# Fitting a minibinder to a pentapeptide repeat protein

The surface the binder covers is a stretch of short strands and adjoining loops on a pentapeptide repeat-containing protein from Oscillatoriales. It mixes charged side chains with serines, threonines and a few aromatic rings. All structures and outcomes here are computed predictions, not laboratory measurements.

Target sequence: MDAEELLKRYASGERDFSGINLRRVHLEGSNLNGINLSGTELYDARLKNVNLSGANLSGADMNSSTLEQVQLNNANLSKANLCYTTTKDSSLKRVNLEGAMLAEAGMFTVDLEGANLKKVILDEAGFSDCNLRDAIFDDHNWWRRCYVKNTIMPGGTPLTNEIED

Starting binder, 87 residues: MRFLVVYFFLRDENGRRKRFRVPADDSELDAIVLAVARELLPDVSLLSYDPDDSIRDFRFADPNGRRLVVKVVRDGDGVFVTVFWER

Predicted complex (target, then binder):
Amino acid sequence: MDAEELLKRYASGERDFSGINLRRVHLEGSNLNGINLSGTELYDARLKNVNLSGANLSGADMNSSTLEQVQLNNANLSKANLCYTTTKDSSLKRVNLEGAMLAEAGMFTVDLEGANLKKVILDEAGFSDCNLRDAIFDDHNWWRRCYVKNTIMPGGTPLTNEIED
Amino acid sequence: MRFLVVYFFLRDENGRRKRFRVPADDSELDAIVLAVARELLPDVSLLSYDPDDSIRDFRFADPNGRRLVVKVVRDGDGVFVTVFWER
């Protein structure tokens, strides 16, 4: 399914697009709040200025995708594959990321306040200028395997863990 | 002099990644990204790049048809570089 068809069907009132193929889709300036994209293929997708608030993206394959100016507040990203993603200038408040794969993902100027990050895979993930106030992790030392810069940690204090070569 | 910190998230066979400090000149950053891509795949040719300043995707191919993506994000006084094989 391409972007034009997706947007047309959403505008007609359809909300269940679970399991569809959206590999390499480009979406810009779209309102898709509350859409069901669970289990979708979103590999190498590019989303810019898209509203996905309250969307269901559970189990979606978003590997290598790029998200800029995206609203994902209250979205479900549990068990989603977000490895190698880049997320910038975006809001993910209260997002459910439980069990998501974030290995080598980069988050830049992202609001993750109250996000559920239990059971996430974070090896070599990066957080720069992010807000993780009240975010929930299983492992209190999760950040030691990550790049962290100027980021508000779950307890509300800023952290930069400088990694030198 | 200002420096950018460049991070490469591609692992070698021993699981190691490379990080660099480079001067904060944007024109030199693109040249450094190209040089790093060629170090990983010496025969790569650039297919395309996104001219958008915020997030730039550099897409390369080698003669064997393998495709490499170099994603560059400028963030304050740092630069993040993610390198992955296109599936």
């Amino acid at each position: 399914m391409d972007a034009e068809e997706l947007l047309k069907r959403y505008a007609s009132g359809e909300r269940d697009f679970s399991g569809i193929n959206l590999r390499r889709v480009h979406l810009e300036g779209s309102n898709l709040n509350g859409i069901n994209l669970s289990g979708t293929e979103l590999y190498d997708a590019r989303l810019k200025n898209v509203n996905l608030s309250g969307a269901n993206l559970s189990g979606a394959d978003m590997n290598s995708s790029t998200l800029e100016q995206v609203q994902l507040n209250n979205a479900n990203l549990s068990k989603a594959n977000l490895c190698y993603t880049t997320t910038k200038d975006s809001s993910l408040k209260r997002v459910n990321l439980e069990g998501a794969m974030l290995a080598e993902a980069g988050m830049f100027t992202v609001d993750l306040e109250g996000a559920n990050l239990k059971k996430v895979i974070l090896d070599e993930a990066g957080f720069s200028d992010c807000n993780l106030r009240d975010a929930i992790f299983d492992d209190h030392n999760w950040w030691r395997r990550c790049y962290v810069k100027n980021t508000i940690m779950p307890g509300g204090t800023p952290l930069t863990n400088e990694i030198e070569d | 002099m200002r420096f950018l910190v460049v991070y490469f998230f591609l692992r070698d066979e021993n699981g190691r990644r490379k990080r660099f400090r480079v001067p904060a000149d944007d024109s030199e950053l693109d040249a450094i990204v190209l040089a790093v891509a060629r170090e990983l795949l010496p025969d790569v040719s650039l297919l395309s790049y996104d001219p958008d300043d915020s997030i730039r995707d550099f897409r390369f191919a080698d003669p064997n048809g393998r495709r490499l993506v170099v994603k560059v994000v400028r963030d304050g006084d740092g630069v993040f570089v993610t390198v992955f094989w296109e599936r």

Each round edits the binder and compares the result with the baseline, the best design up to that point.

## The central strands and nearby loops

What happens with p.Asp52Thr/p.Asp75Asn? The pair is predicted to bind better and becomes the baseline. Binder Asp52 paired with target Lys48 but sat near target Glu68, while binder Asp75 lay close to target Asp129. Thr52 has no stable contact yet. Asn75 still rests on target Phe108 and now hydrogen-bonds to target Thr109 and Asp129. Relief of acid-to-acid repulsion is a plausible explanation, though neither edit is tested alone.

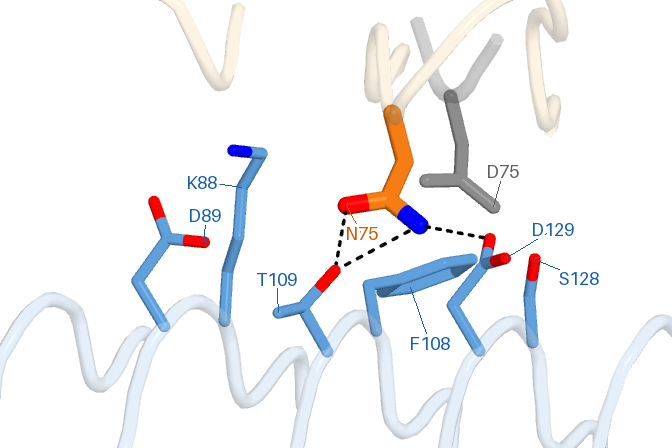
The p.Asp75Asn edit near target Phe108, Thr109, Ser128 and Asp129, with the old side chain gray, the new one orange and target residues blue. Each close-up shows one of several predicted models, with close polar atoms joined by dashes; the text goes by what most predictions agree on, which may be fewer bonds.

How does p.Thr82Leu/p.Phe84His fare on the binder's sixth strand? It is predicted to stabilize the complex, and both edits are kept. Thr82 only grazed target Glu104, whereas Leu82 lies against target Phe108, a natural partner for a hydrophobic side chain. His84 preserves the phenylalanine's packing on target Ser64 and Tyr84 and adds a hydrogen bond to that serine. Either gain could contribute.

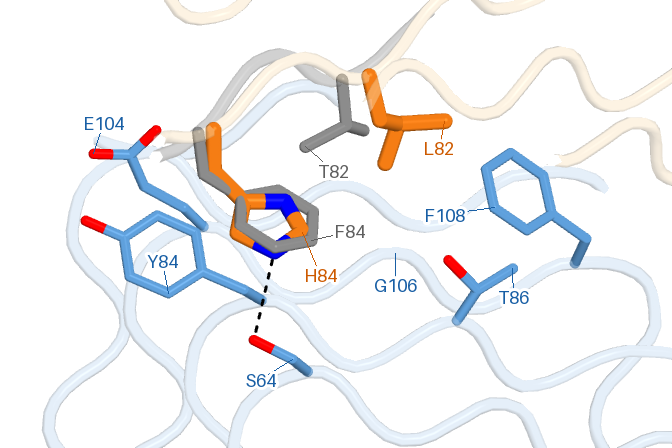
The p.Thr82Leu/p.Phe84His edits with target Ser64, Tyr84, Glu104 and Phe108.

And p.Arg11Lys/p.Pro51Ala/p.Asp57Leu? This trio is predicted to be advantageous and joins the baseline. Lys11 retains the arginine's salt bridge to target Glu124 without its packing, and position 51 has no lasting contact before or after. Leu57 gives up a salt bridge to target Arg46 and only brushes that residue and target Thr66. The edited residues' contacts do not explain the gain, but elsewhere binder Thr52 now packs against and hydrogen-bonds to target Glu68.

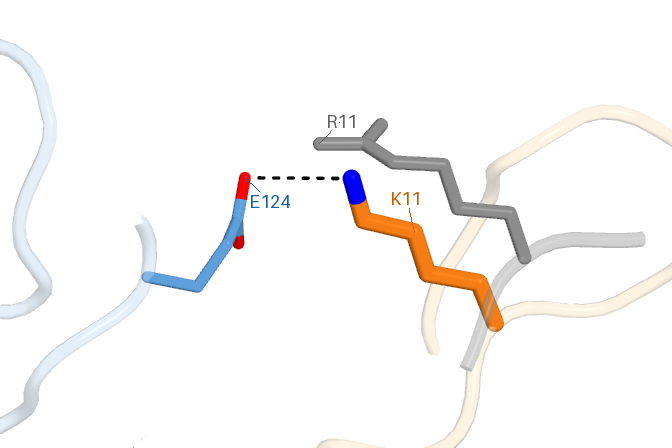
The p.Arg11Lys edit beside target Glu124.

## The charged flanks and the polar contacts between them

What follows from p.Arg19Gln/p.Leu57Gln/p.Arg59Ala? The design is predicted to bind worse, so the baseline stands. Binder Arg19 paired with Glu162 and leaned on Asp165 in the target's acidic tail, which Gln19 merely skims. Ala59 loses the arginine's salt bridge to target Asp44, and Gln57 makes only glancing contact, as leucine did. The two lost charge pairs are the likeliest cause.

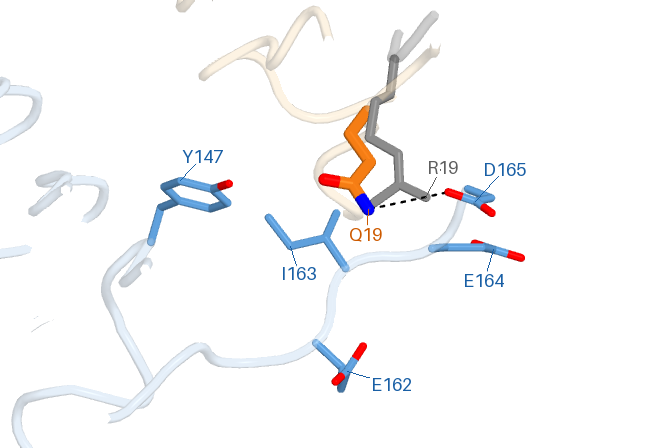
The p.Arg19Gln edit beside target Tyr147 and Glu162 through Asp165.

Where does p.Arg19His/p.Asp50Pro lead? These edits are predicted to destabilize the complex and are dropped. His19, shorter and mostly uncharged, loses the link to target Glu162 and just grazes target Ile163. Pro50 cannot replace the aspartate's salt bridge to target Arg46. Again two charge pairs disappear together, so their shares are unknown.

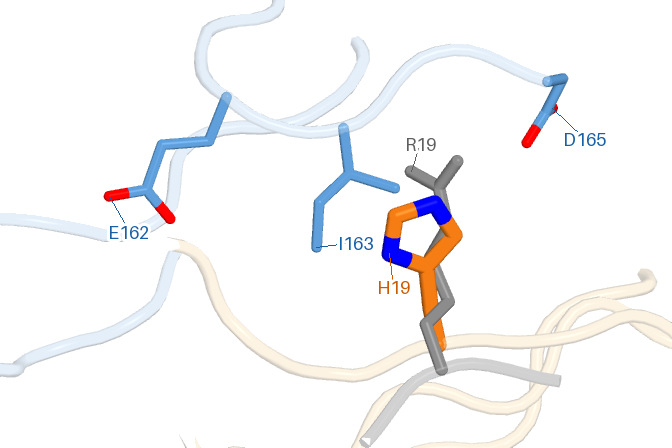
The p.Arg19His edit near target Glu162, Ile163 and Asp165.

What does p.Thr52Val do on its own? It is predicted to be damaging, and threonine stays. Valine is about the same size but has a methyl group in place of the hydroxyl. Both the hydrogen bond and the packing with target Glu68 vanish, leaving faint contact with target Arg46 and Lys48. This single edit suggests that the hydroxyl itself matters.

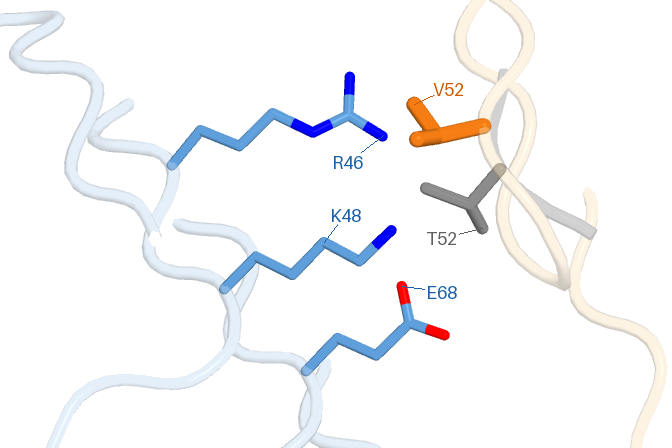
The p.Thr52Val edit among target Arg46, Lys48 and Glu68.

How does the complex respond to p.Arg59His/p.Asp77Gln? The variant is predicted to bind worse and is set aside. His59 reduces the salt bridge with target Asp44 to a hydrogen bond, and Gln77 loses the aspartate's pairing with target Lys149. Binder Arg87 also parts from target Asp61. Removing a positive charge near target Arg24 and Arg46 apparently does not compensate.

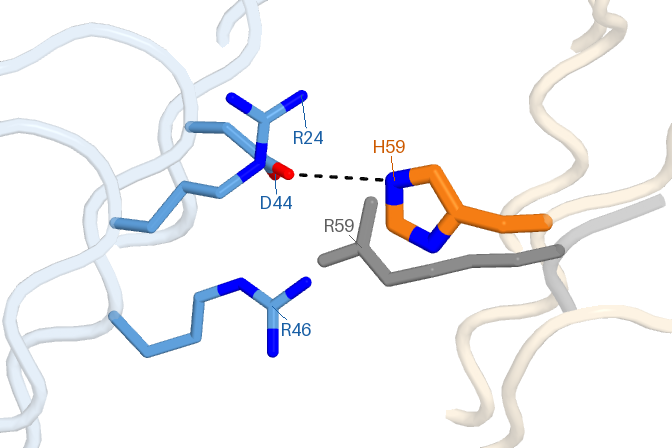
The p.Arg59His edit with target Arg24, Asp44 and Arg46.

What comes of p.Arg59Met/p.Asn75Leu? The combination is predicted to be damaging and is not kept. Met59 abandons target Asp44. In the baseline, binder Asn75 hydrogen-bonds to target Lys88, Thr109, Ser128 and Asp129. Leu75 packs against target Phe108 and Asp129, but its side chain can form none of those bonds. Binder Arg74 and Asp77 also lose their links to target Lys88 and Lys149, respectively.

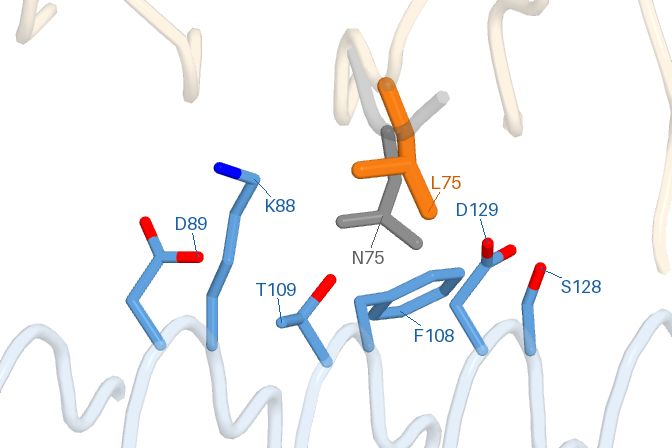
The p.Asn75Leu edit amid target Lys88, Phe108, Thr109, Ser128 and Asp129.

What about p.Ile55Tyr/p.Asn75Leu/p.Arg87His? This design is predicted to bind far worse, leaving the baseline unchanged. Like isoleucine, Tyr55 packs on target Thr66 and Glu68, and it adds hydrogen bonds to the target backbone. However, Leu75 again forfeits the asparagine's network, and His87 loses the arginine's salt bridge to target Asp61 and most of its contact with target Tyr43. Those losses may outweigh the new bonds, though the tyrosine's own effect is unresolved.

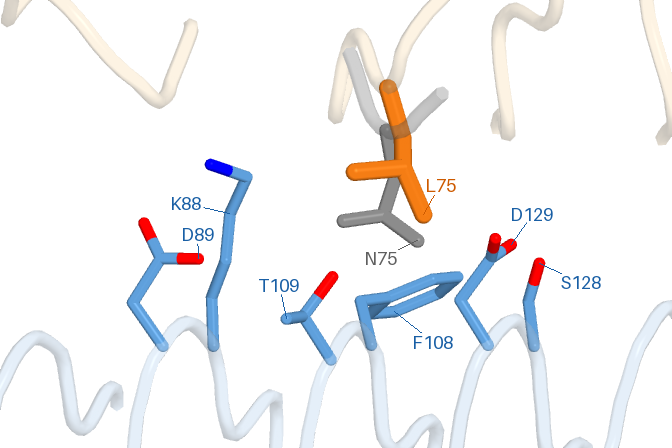
The p.Asn75Leu edit with target Lys88, Phe108, Ser128 and Asp129.

## The packing across the sheet and its edges

What is the effect of p.Leu57Met/p.Leu82Val? It is predicted to destabilize the complex, and both leucines remain. Met57 makes fuller contact with target Arg46, but the shorter Val82 no longer packs on target Phe108. Binder Ile55 and Phe80 also come away from target Thr66 and Tyr147, respectively. Since threonine missed Phe108 too, position 82 seems to need leucine's reach.

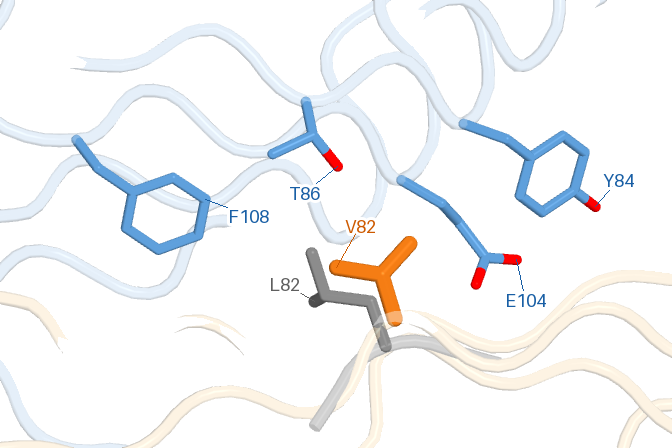
The p.Leu82Val edit near target Thr86, Glu104 and Phe108.

How does p.Leu57Val/p.His84Asn turn out? The pair is predicted to bind worse and is discarded. Val57 loses even leucine's light contact. Asn84 keeps the hydrogen bond to target Ser64 and the packing on target Tyr84, but no longer packs against the serine. Binder Lys71 also loses a bond to the backbone of target Tyr84. Histidine's ring may offer a fit that the smaller amide cannot.

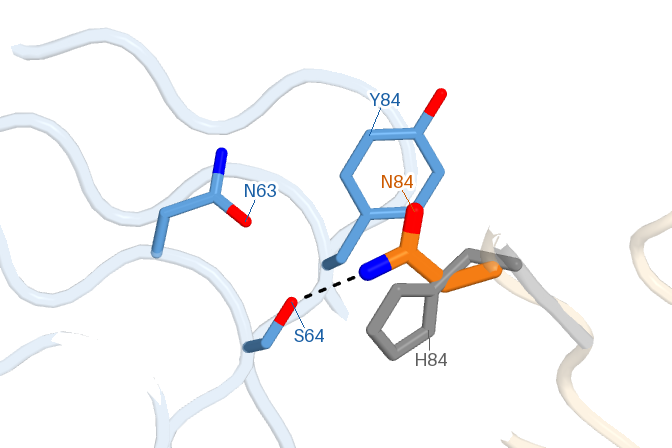
The p.His84Asn edit beside target Asn63, Ser64 and Tyr84.

Does p.Phe20Arg make a difference? It is predicted to be tolerated, with essentially no change, and is not adopted. Phe20 had no steady partner on the target, and Arg20 only brushes target Asp165. Binder Arg21 gains a salt bridge to target Glu164, while binder Ile55 loses its packing on target Glu68. An extra positive charge near the tail seems insufficient in itself.

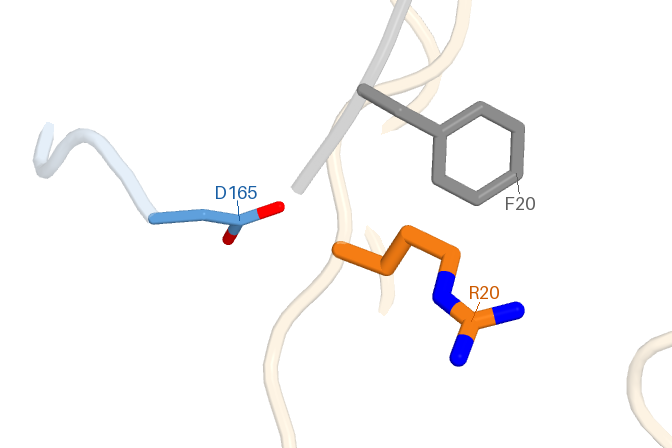
The p.Phe20Arg edit near target Asp165, with the old binder laid onto the new pose.

What results from p.Thr52Ile/p.Leu57Phe/p.Arg74Ser? The set is predicted to be damaging and goes no further. Phe57 packs more fully on target Arg46 and Thr66, and Ser74 preserves the arginine's backbone hydrogen bond to target Lys88. Ile52 rests on target Lys48 but loses the bond to target Glu68. That echoes the valine edit and again points to the missing hydroxyl, although three residues change here.

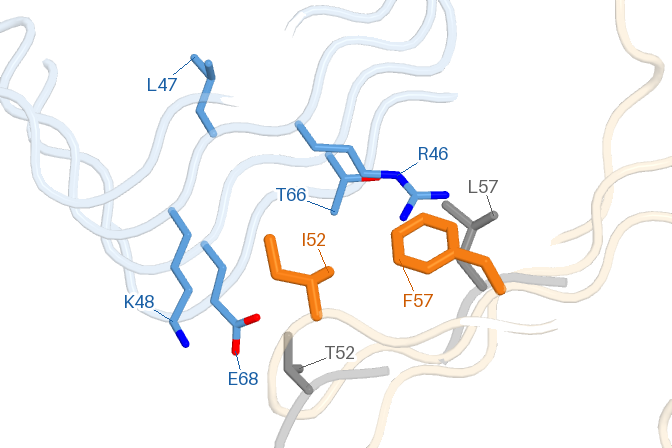
The p.Thr52Ile/p.Leu57Phe edits with target Arg46, Lys48, Thr66 and Glu68.

How does p.His84Val/p.Arg87Ala compare? Predicted to bind worse, it leaves the baseline in place. Val84 still touches target Tyr84 but loses both packing and hydrogen bonding with target Ser64. Ala87 gives up the arginine's contacts with target Tyr43 and Asp61, and binder Glu86 separates from target Arg24. This end of the interface probably loosens as a whole.

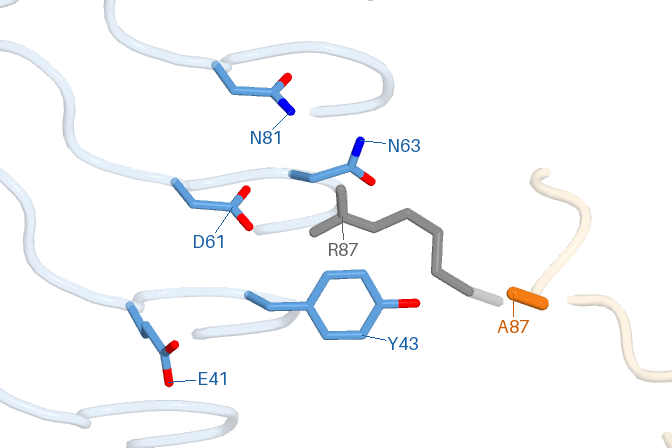
The p.Arg87Ala edit near target Tyr43 and Asp61.

What happens under p.Arg19Tyr/p.Asp77Gly/p.Phe80Ala? The design is predicted to bind far worse and is rejected. No reliable bound arrangement emerges, so its contacts cannot be read. In the baseline, binder Arg19 and Asp77 pair with target Glu162 and Lys149, while binder Phe80 lies against target Phe108, Ser128 and Tyr147. Removing two charges and a central ring together plausibly takes away too much support.

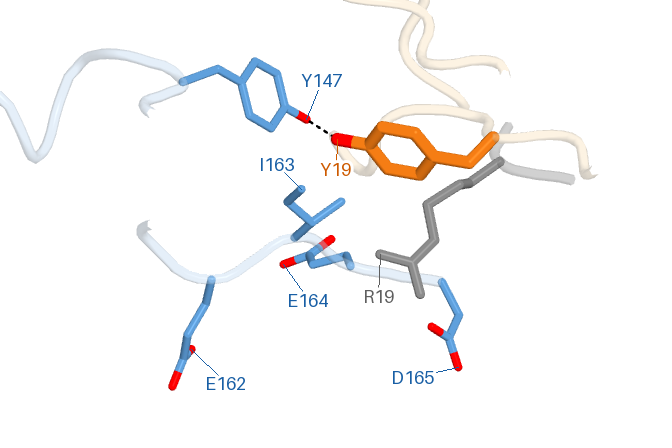
The p.Arg19Tyr edit with target Tyr147 and Glu162 through Asp165.

And what does p.Asp25Thr bring? It is predicted to stabilize the complex and becomes the baseline. Neither residue at this loop position has a steady target contact, so the effect appears indirect. Binder Phe9 gains packing on target Ile163, and binder Lys11 trades target Glu124 for target Glu104 and Tyr84. Meanwhile, binder Tyr7 leaves target Tyr147 and binder Ile55 leaves target Glu68. The contacts do not show why this rearrangement occurs.

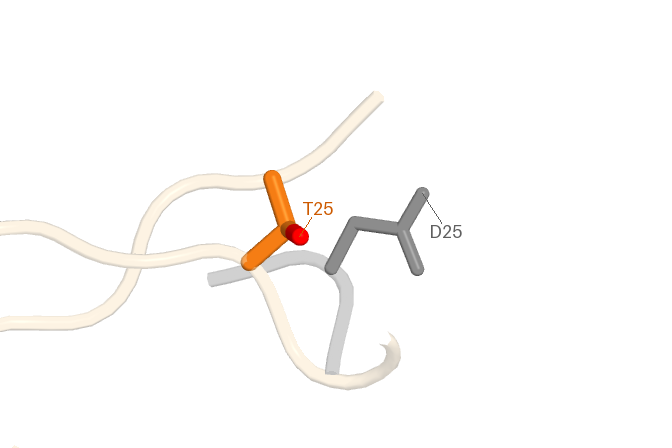
The p.Asp25Thr edit, with the old binder laid onto the new pose and no target residue close enough to draw.

## The whole interface

The best design carries p.Arg11Lys/p.Asp25Thr/p.Pro51Ala/p.Asp52Thr/p.Asp57Leu/p.Asp75Asn/p.Thr82Leu/p.Phe84His. It is predicted to bind far better than the starting binder, with a confidently modelled interface.

Final binder sequence: MRFLVVYFFLKDENGRRKRFRVPATDSELDAIVLAVARELLPDVSLLSYDATDSIRLFRFADPNGRRLVVKVVRNGDGVFVLVHWER

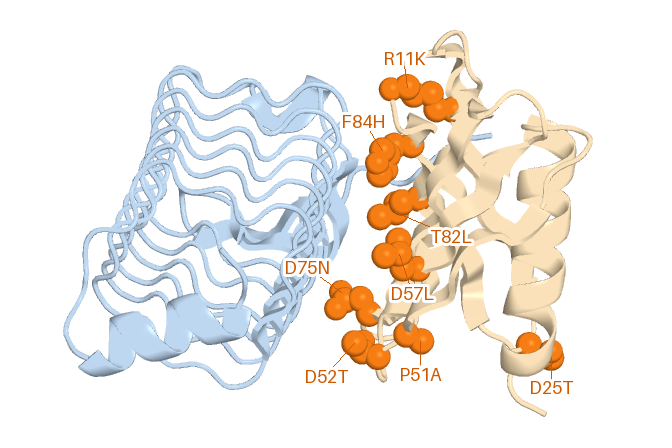
The final complex, with the target pale blue, the binder pale orange and side chains that differ from the start as orange spheres.

What does this target want from a binder? The predictions favor hydrophobic cover for target Phe108 and Tyr147, supplied by binder Phe9, Val73, Phe80 and Leu82, with binder Ile55 packing on target Thr66 and Lys88. Around this core they favor neutral hydrogen-bonding groups: a hydroxyl at binder position 52 for target Glu68, an amide at 75 for the cluster around target Asp129, and a polar ring at 84 for target Ser64 and Tyr84. Binder Lys71 adds further hydrogen bonds in the middle of the interface.

At the edges, the modelled complex favors complementary charges. Binder Lys11, Arg17, Arg19 and Arg21 face target Glu104, Glu124 and Glu162, while binder Asp50, Arg59 and Glu86 pair with target Arg46, Asp44 and Arg24, respectively. Binder Asp77 and Arg87 are less certain, since they lack steady contacts in the final model.

The predictions argue against acids facing target Glu68 or Asp129, purely hydrophobic side chains at binder positions 52 and 75, smaller ones at 80, 82 and 84, and neutral replacements for binder Arg19 and Arg59. Most of that evidence comes from combined edits, with the hydroxyl of binder Thr52 the most directly supported.